Biochemist: A phenylalanine sits in a loop of our target, the arsenical resistance operon repressor ArsD from Lactococcus, just ahead of a helix.

The target sequence is: MKIELLEEDIPEFSNEMMILTQVFATFKCGEDLQMARYNFKNQPEIFQNYPQVTQMLEKKDVLPLTLVDGEITLIGDYPTVEDLTEITGLSFQNLGCEEDCQDCSCQ

The starting minibinder, of 85 residues, is: SNKEEMKIILEEIKNAKTKEEFLKVVEEFEKLFEKIIKELPSEKIEKNYELLKNYIKEAMKSGSKIALLAAKEVMKLFILWLLKQ

Here is the predicted structure of the unmutated complex.
Amino acid sequence: MKIELLEEDIPEFSNEMMILTQVFATFKCGEDLQMARYNFKNQPEIFQNYPQVTQMLEKKDVLPLTLVDGEITLIGDYPTVEDLTEITGLSFQNLGCEEDCQDCSCQ
Amino acid sequence: SNKEEMKIILEEIKNAKTKEEFLKVVEEFEKLFEKIIKELPSEKIEKNYELLKNYIKEAMKSGSKIALLAAKEVMKLFILWLLKQ
């Protein structure tokens, strides 16, 4: 399973955005789950790999988008931790429990 | 300029491999931030900086590699956001 977050620009800074950033930065599973975050202002060339998204952007502002295995799942809003839990079936951990954590297999 | 110094801080965050190296960068940024807020006073920017400081403080209590990775990315997010203000 591959989850891709496509965003337009740097989002507003907030508690919610810090937690989302933590999840995308720290949750790397081997071959079973891949998470990636791409920014159109910083990495516009990567968006050329998503022609469906490029066509949508010509018509209206649709970012941010969440893709699950290449399929658009969320439009216009950042995913919540609850959204990600529902999509993956995984719990996303608080940073304070790292030393003996089986759910942190991607470390 | 302050923007150039922030870009230097971003590179230093990328290169910090240990908690100690990262905390040195956090201290450098604190001094830079005092200059920035003096030139561009904003309650929103100060509030968001307090959120960042509290996050880093809590993350560094564990000192784990995962906590360090998260703190680095969150600090980069703040600096990138600040560059747009």
């Amino acid at each position: 399973m591959k989850i891709e977050l496509l965003e337009e620009d740097i989002p507003e800074f907030s508690n919610e955005m810090m937690i989302l950033t933590q999840v995308f930065a720290t949750f790397k599973c081997g071959e079973d789950l891949q998470m990636a975050r791409y920014n159109f202002k910083n990495q516009p060339e990567i968006f050329q790999n998503y022609p469906q998204v490029t066509q949508m952007l010509e018509k209206k502002d649709v970012l941010p988008l969440t893709l699950v295995d290449g399929e658009i799942t969320l439009i216009g809003d950042y995913p919540t931790v609850e959204d990600l839990t529902e999509i993956t079936g995984l719990s996303f951990q608080n940073l304070g429990c790292e030393e003996d954590c089986q759910d942190c297999s991607c470390q | 300029s302050n923007k150039e110094e922030m870009k230097i801080i971003l590179e230093e965050i990328k290169n910090a491999k240990t908690k100690e190296e990262f905390l040195k960068v956090v201290e450098e940024f604190e001094k830079l931030f005092e200059k920035i807020i003096k030139e561009l006073p904003s309650e929103k920017i100060e509030k968001n900086y307090e959120l960042l400081k509290n996050y880093i403080k809590e993350a560094m209590k564990s000192g784990s590699k995962i906590a360090l990775l998260a703190a680095k990315e969150v600090m980069k997010l703040f600096i990138l956001w600040l560059l747009k203000q």

How do they meet?

Structural biologist: Binder helices 3 and 4 lie against that phenylalanine, F13, its loop, and the target helix spanning N15 to T26, and also reach the target's C-terminal region. However plausible they sound, all the structures and binding effects here are computed, not measured.

Biochemist: The starting design is our incumbent, the one to beat. What does A70->I/W81->I do on binder helix 4?

Structural biologist: It makes a far poorer predicted binder. Binder I81 still lies against target E12 and F13 and adds I10, but cannot make tryptophan's hydrogen bond to E12. Position 70 keeps target Q22 and loses L95, while binder Y55 loses its hydrogen bond to Q22. Either mutation could be responsible.

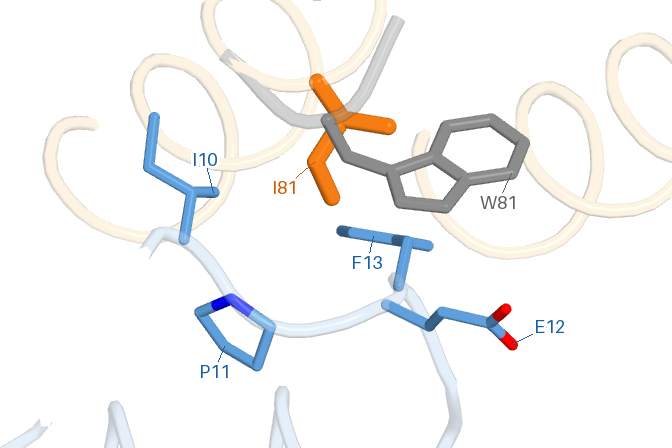
W81->I beside target I10, P11, E12 and F13, with the old side chain gray, the new one orange and target residues blue. Here and below, any dashes link polar atoms that lie close in one sampled model; only those that persist from model to model count as bonds in the text.

Biochemist: And V25->I, in binder helix 2?

Structural biologist: The prediction is essentially unchanged. Neither side chain makes lasting contact with the target, so the extra carbon presumably has little to offer the interface. The incumbent stays.

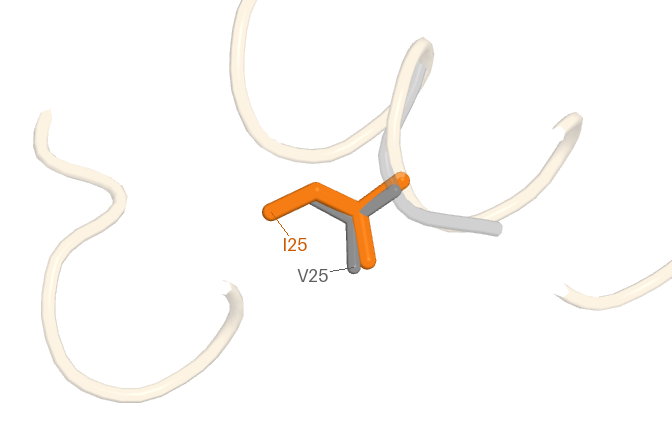
V25->I, with no target residue near enough to draw.

Biochemist: What about K44->H, in helix 3?

Structural biologist: It ties with the incumbent in silico. Lysine's salt bridge to target E12 becomes a hydrogen bond from histidine, suggesting that either polar partner suits this carboxylate.

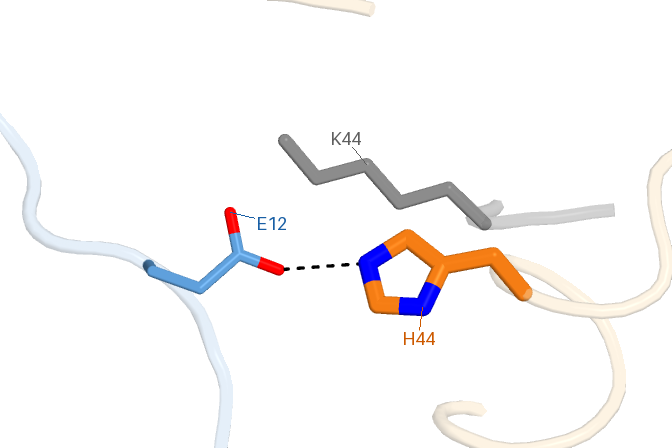
K44->H beside target E12.

Biochemist: How does L69->I fare on helix 4?

Structural biologist: About level in predicted binding. Leucine rests on target T26, whereas isoleucine meets A25 and Q107. That looks like an even exchange of packing, and it is not carried forward.

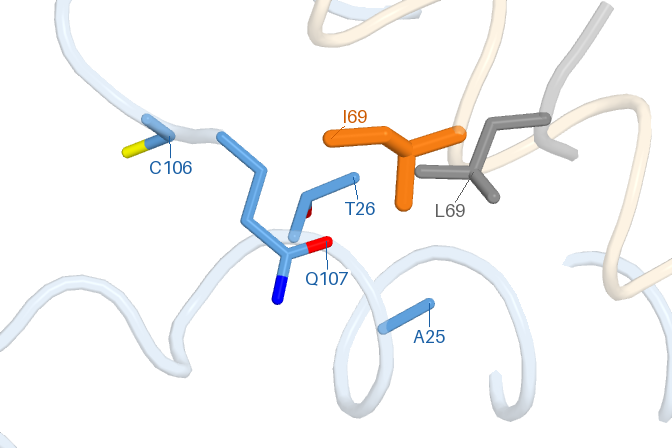
L69->I with target A25, T26, C106 and Q107.

Biochemist: What happens with E73->Q/L77->V, on the same helix?

Structural biologist: That variant underperforms in silico. Binder position 73 touches target A25 either way. But L77 spans target P11, F13 and M17, and the shorter valine retains only F13. Lost hydrophobic packing is a plausible cost, though the pair does not separate the two mutations.

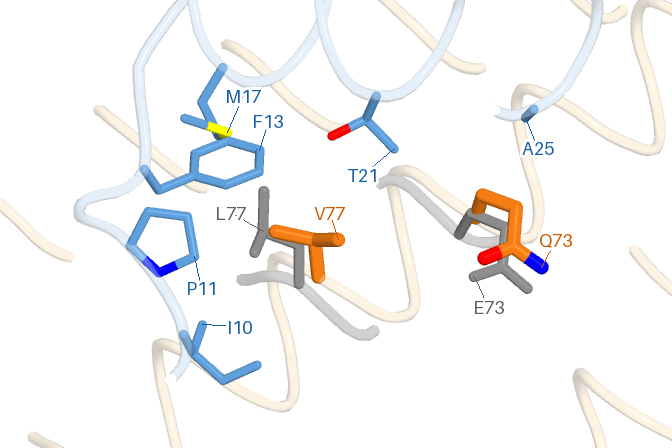
E73->Q/L77->V with target P11, F13, M17 and A25.

Biochemist: Suppose position 69 takes a charge, with L69->K?

Structural biologist: Predicted binding holds steady. Lysine gives up leucine's contact with target T26, lies against A25 and hydrogen-bonds to its backbone. This position seems to accept both nonpolar and charged side chains.

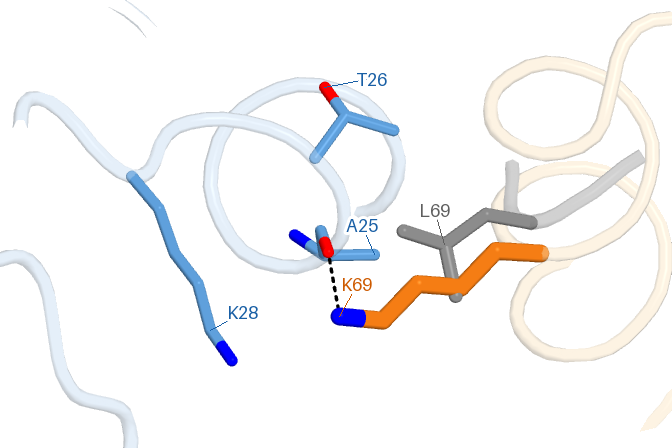
L69->K near target A25, T26 and K28.

Biochemist: And F78->V, further along helix 4?

Structural biologist: It is a poorer predicted binder. Both side chains touch target F13, and binder L51 now does too. I infer that a small branched side chain covers the target's ring less well than another aromatic ring does, even though the contact survives.

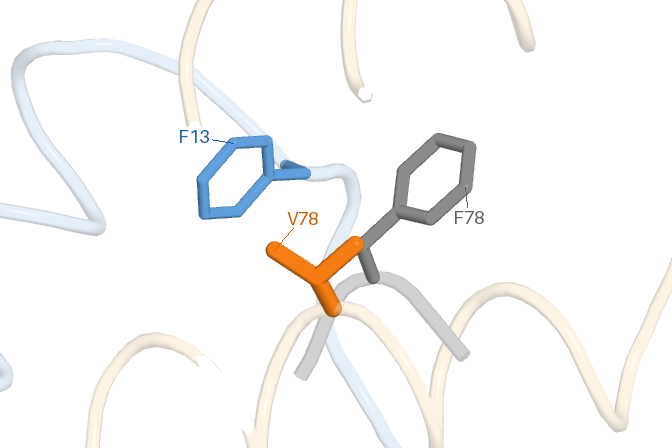
F78->V beside target F13.

Biochemist: What does L51->M/I66->L do, with one mutation on each interface helix?

Structural biologist: It makes no appreciable difference in silico. On helix 3, position 51 moves from target N15 to F13 and S14. On helix 4, position 66 keeps target T26 and lets go of Q107. Both remain hydrophobic, which may be why the rearrangement is tolerated.

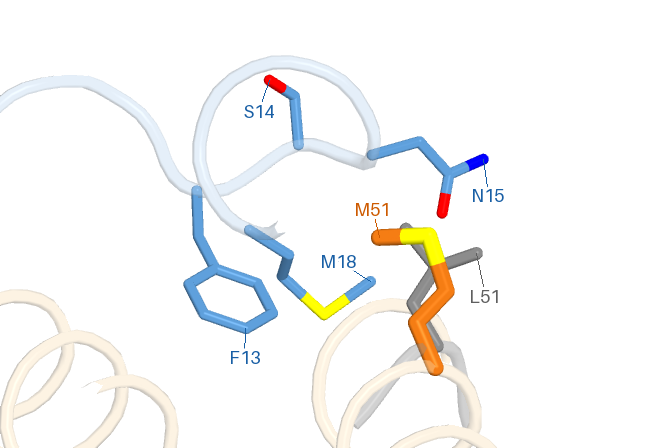
L51->M with target F13, S14, N15 and M18.

Biochemist: And I66->L alone?

Structural biologist: Again a computed tie, so the starting design remains the incumbent. Leucine holds target T26 and trades Q107 for C106. Binder A70 loses target L95, as it does in several neutral variants, so that contact appears dispensable.

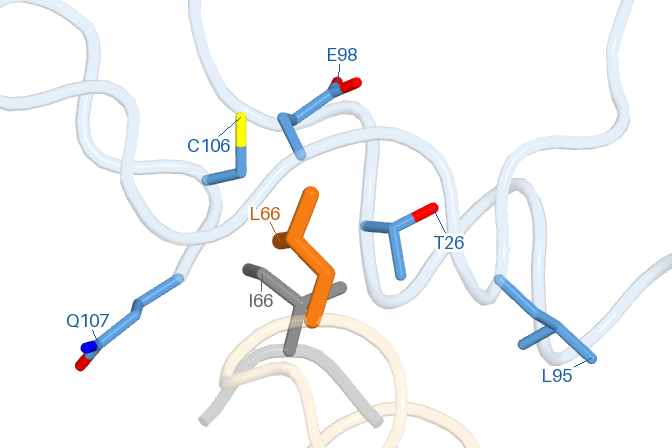
I66->L among target T26, L95, E98, C106 and Q107.

Biochemist: What comes of S62->Q, in helix 3?

Structural biologist: It outperforms the starting design in silico and becomes the incumbent. Serine has no persistent target contact, and the longer glutamine only grazes L95. Elsewhere, binder L51 and Y55 gain packing against target M18 and Q22 respectively, while A70 loses target L95 and V74 loses F13. The benefit may come from a subtle reseating, since the direct contact explains little.

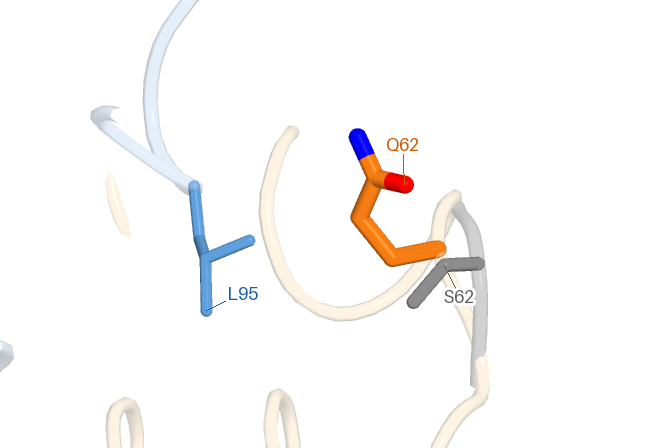
S62->Q near target L95, with the old binder laid onto the new pose.

Biochemist: With Q62 in place, what about V74->D/F78->L on helix 4?

Structural biologist: It underperforms by a wide margin in silico, and the binder shifts. Position 74 leaves target M18 for F13, a hydrogen bond to T21 and a salt bridge with R37, while position 78 moves from F13 to I10. Binder K44 loses its salt bridge to target E12, and Y55 its hydrogen bond to Q22. Putting a charge in a hydrophobic patch may cost more than the new bonds repay, but the aromatic ring is lost at the same time.

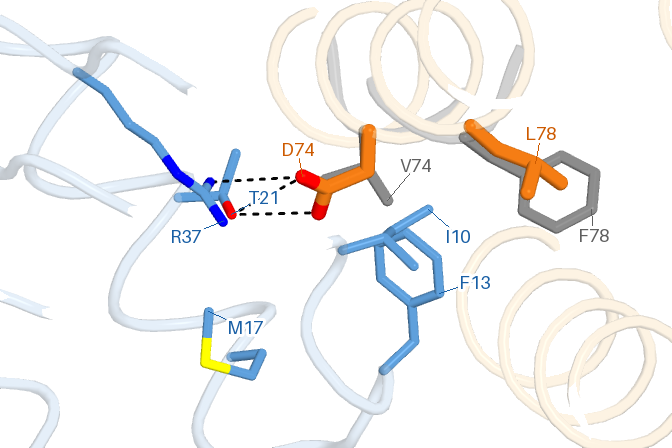
V74->D/F78->L with target I10, F13, T21 and R37, the old binder superimposed on the new pose.

Biochemist: What does E73->Q do by itself?

Structural biologist: It gives a poorer predicted binder. Glutamate and glutamine both rest against target A25, so the contacts do not explain it. It does mean that the earlier E73->Q/L77->V result cannot be pinned on valine alone.

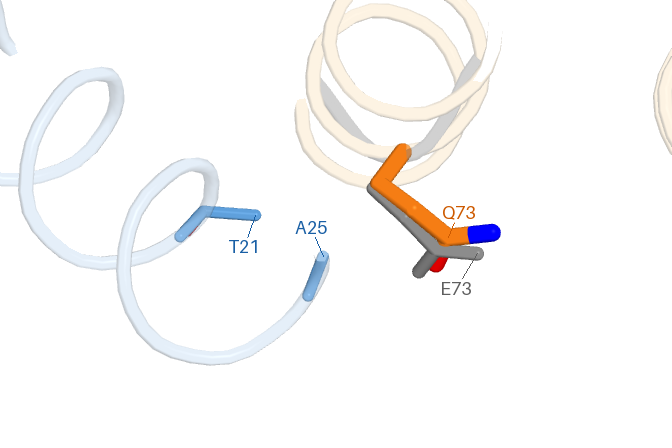
E73->Q beside target T21 and A25.

Biochemist: And V74->F?

Structural biologist: Predicted binding is far poorer. Valine sits against target M18, but with phenylalanine there is no reliable model of the complex from which to read contacts. The ring may simply be too bulky for the space.

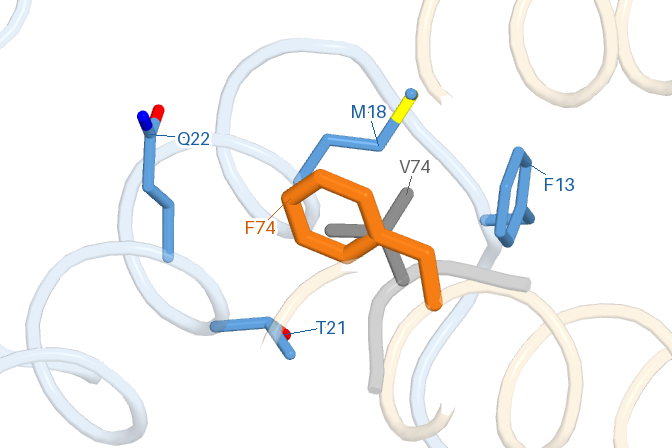
V74->F with target F13, M18, T21 and Q22.

Biochemist: How about A59->E/L77->H, on helices 3 and 4?

Structural biologist: The pair underperforms in silico. Binder A59 has a backbone-to-backbone hydrogen bond with target L95, whereas E59 merely brushes Q22. H77 keeps leucine's packing with target F13 and M17, and hydrogen-bonds to T21 and the backbone of P11 and E12. Those bonds may not repay stripping water from polar groups, or the cost may lie at position 59.

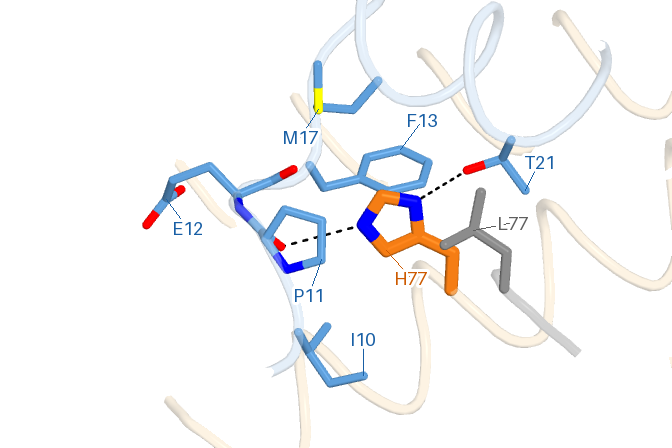
L77->H among target P11, E12, F13, M17 and T21.

Biochemist: What if position 73 is trimmed, with E73->A?

Structural biologist: It comes out level with the incumbent in silico and is not kept. Alanine only skims target T21 and A25, where glutamate leans on A25, and binder L77 picks up T21. The negative charge thus seems unnecessary, and its removal alone cannot explain the glutamine result.

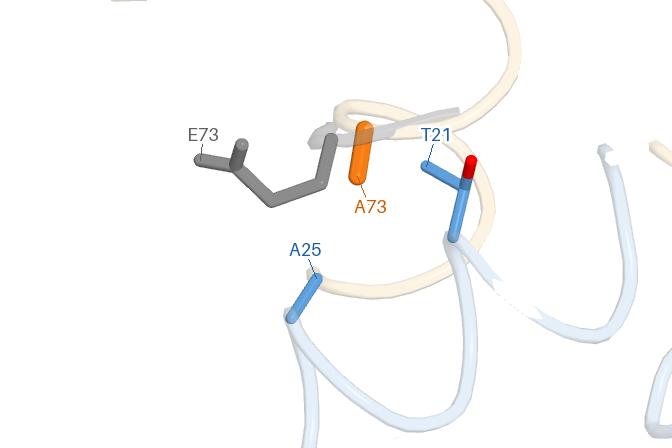
E73->A beside target T21 and A25.

Biochemist: And L51->F/A59->G, both in helix 3?

Structural biologist: That is a poorer predicted binder. Phenylalanine keeps target M18 and adds N15, but position 59 loses its backbone hydrogen bond to target L95. Glycine could loosen the helix, or the ring could fit awkwardly. Both variants altering A59 lose that bond, though each carries another mutation.

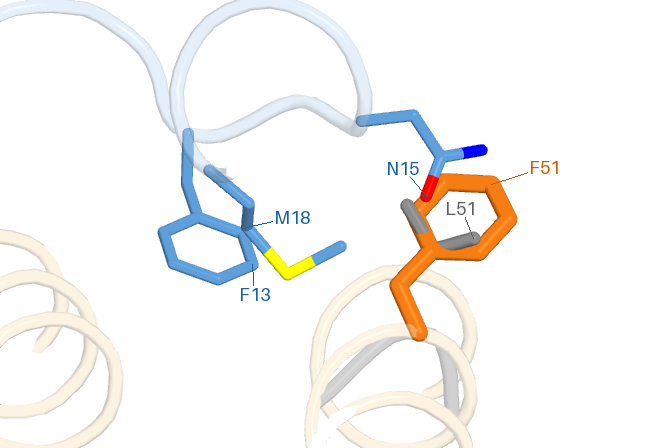
L51->F with target F13, N15 and M18, the old binder overlaid on the new pose.

Biochemist: What does A70->Q/E73->A do on helix 4?

Structural biologist: It outperforms the incumbent in silico and replaces it. Where A70 simply touches target Q22, glutamine also hydrogen-bonds to Q22, T26 and the backbone of L95. A73 stays in light contact with target T21 and A25, while binder Q62 gains target G96 and V74 regains F13. Since E73->A alone is neutral, Q70 probably drives the gain, at least alongside A73. Its amide can both donate and accept hydrogen bonds, which suits this polar patch.

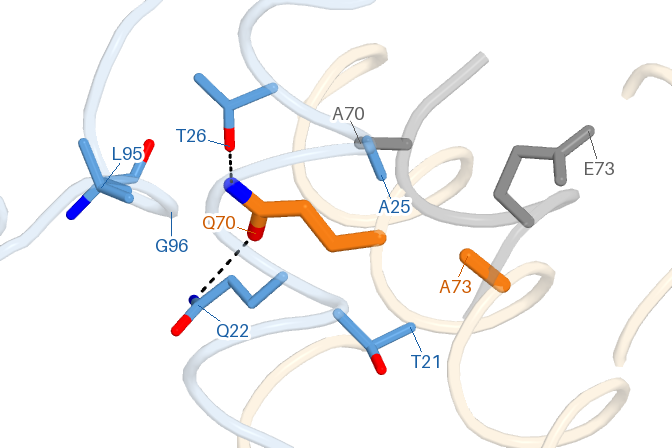
A70->Q/E73->A with target T21, Q22, A25, T26, L95 and G96.

Biochemist: On that background, what about the charge reversal E50->R?

Structural biologist: The prediction hardly moves, and the incumbent stays. Although position 50 is on helix 3, neither side chain engages the target consistently, which probably explains the indifference.

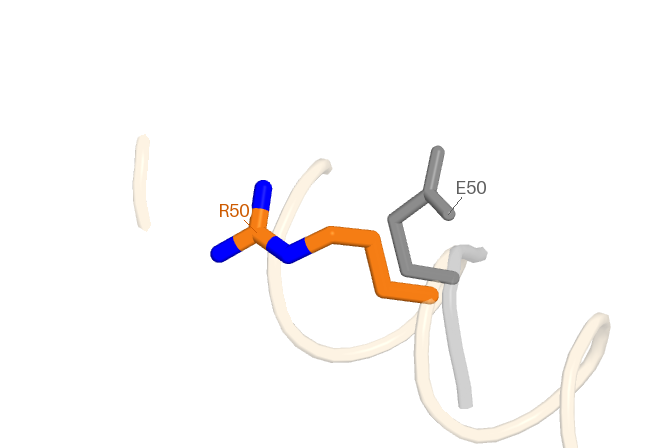
E50->R, with no target residue within drawing range.

Biochemist: And nearby, L52->V?

Structural biologist: It underperforms heavily in silico. Leucine only grazes target F13 and M18, and valine actually settles against F13. Yet binder I66 loses target T26, Q70 loses its hydrogen bond to Q22, and V74 loses F13. Those losses are all on helix 4, so L52 may help hold the two helices in register, a job that shorter, beta-branched valine could do less well.

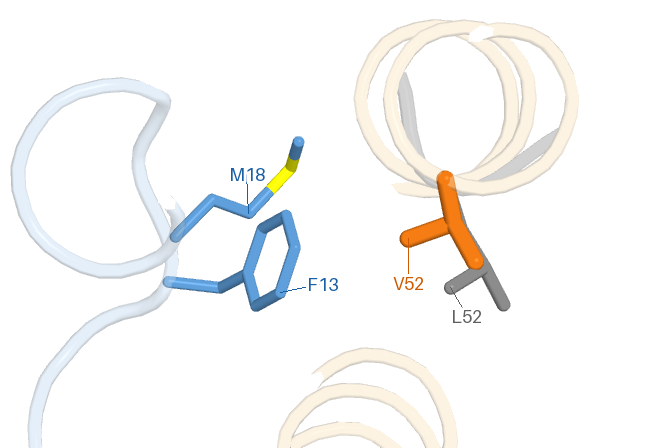
L52->V beside target F13 and M18.

Biochemist: Which design is best overall?

Structural biologist: The one carrying S62->Q/A70->Q/E73->A. It is a far better predicted binder than the start, with a confidently modelled interface.

Its sequence is: SNKEEMKIILEEIKNAKTKEEFLKVVEEFEKLFEKIIKELPSEKIEKNYELLKNYIKEAMKQGSKIALLQAKAVMKLFILWLLKQ

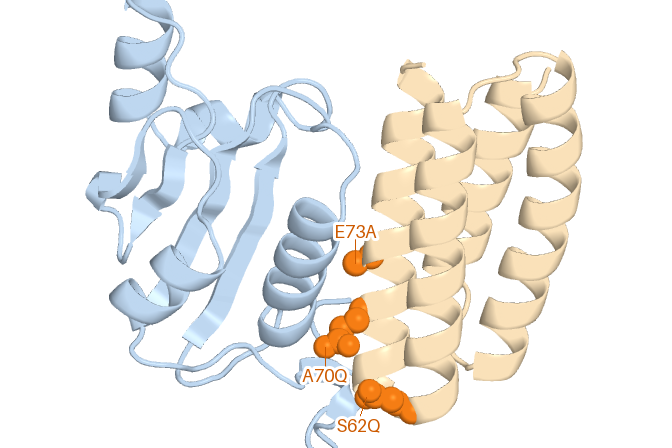
The whole final complex, with the target pale blue, the binder pale orange and the side chains of S62->Q/A70->Q/E73->A as orange spheres.

Biochemist: So what does this target want from a binder?

Structural biologist: The predictions favor a hydrophobic cluster around target F13, M17 and M18, flanked by polar partners. On the binder, that means compact valine at 74, an aromatic ring at 78 and a supporting leucine at 52. L51, L77 and W81 complete the cluster, though their mutations come only in pairs.

At target Q22 and T26, they favor glutamine at binder position 70, with Y55 also hydrogen-bonding to Q22. Glutamine at 62 lies against target G96 and C97. At the acidic loop, binder K44 and K84 pair with target E12 and D9 respectively, although histidine serves at 44 and position 84 is untested.

Binder positions 25, 50, 66 and 69 tolerate the mutations tried, and 73 accepts glutamate or alanine. The predictions disfavor glutamine at 73, valine at 52 or 78, and a bulky ring at 74. Less certainly, because the evidence comes from paired mutations, they argue against replacing A59 or putting charged or polar side chains into the hydrophobic cluster, even when those make new hydrogen bonds.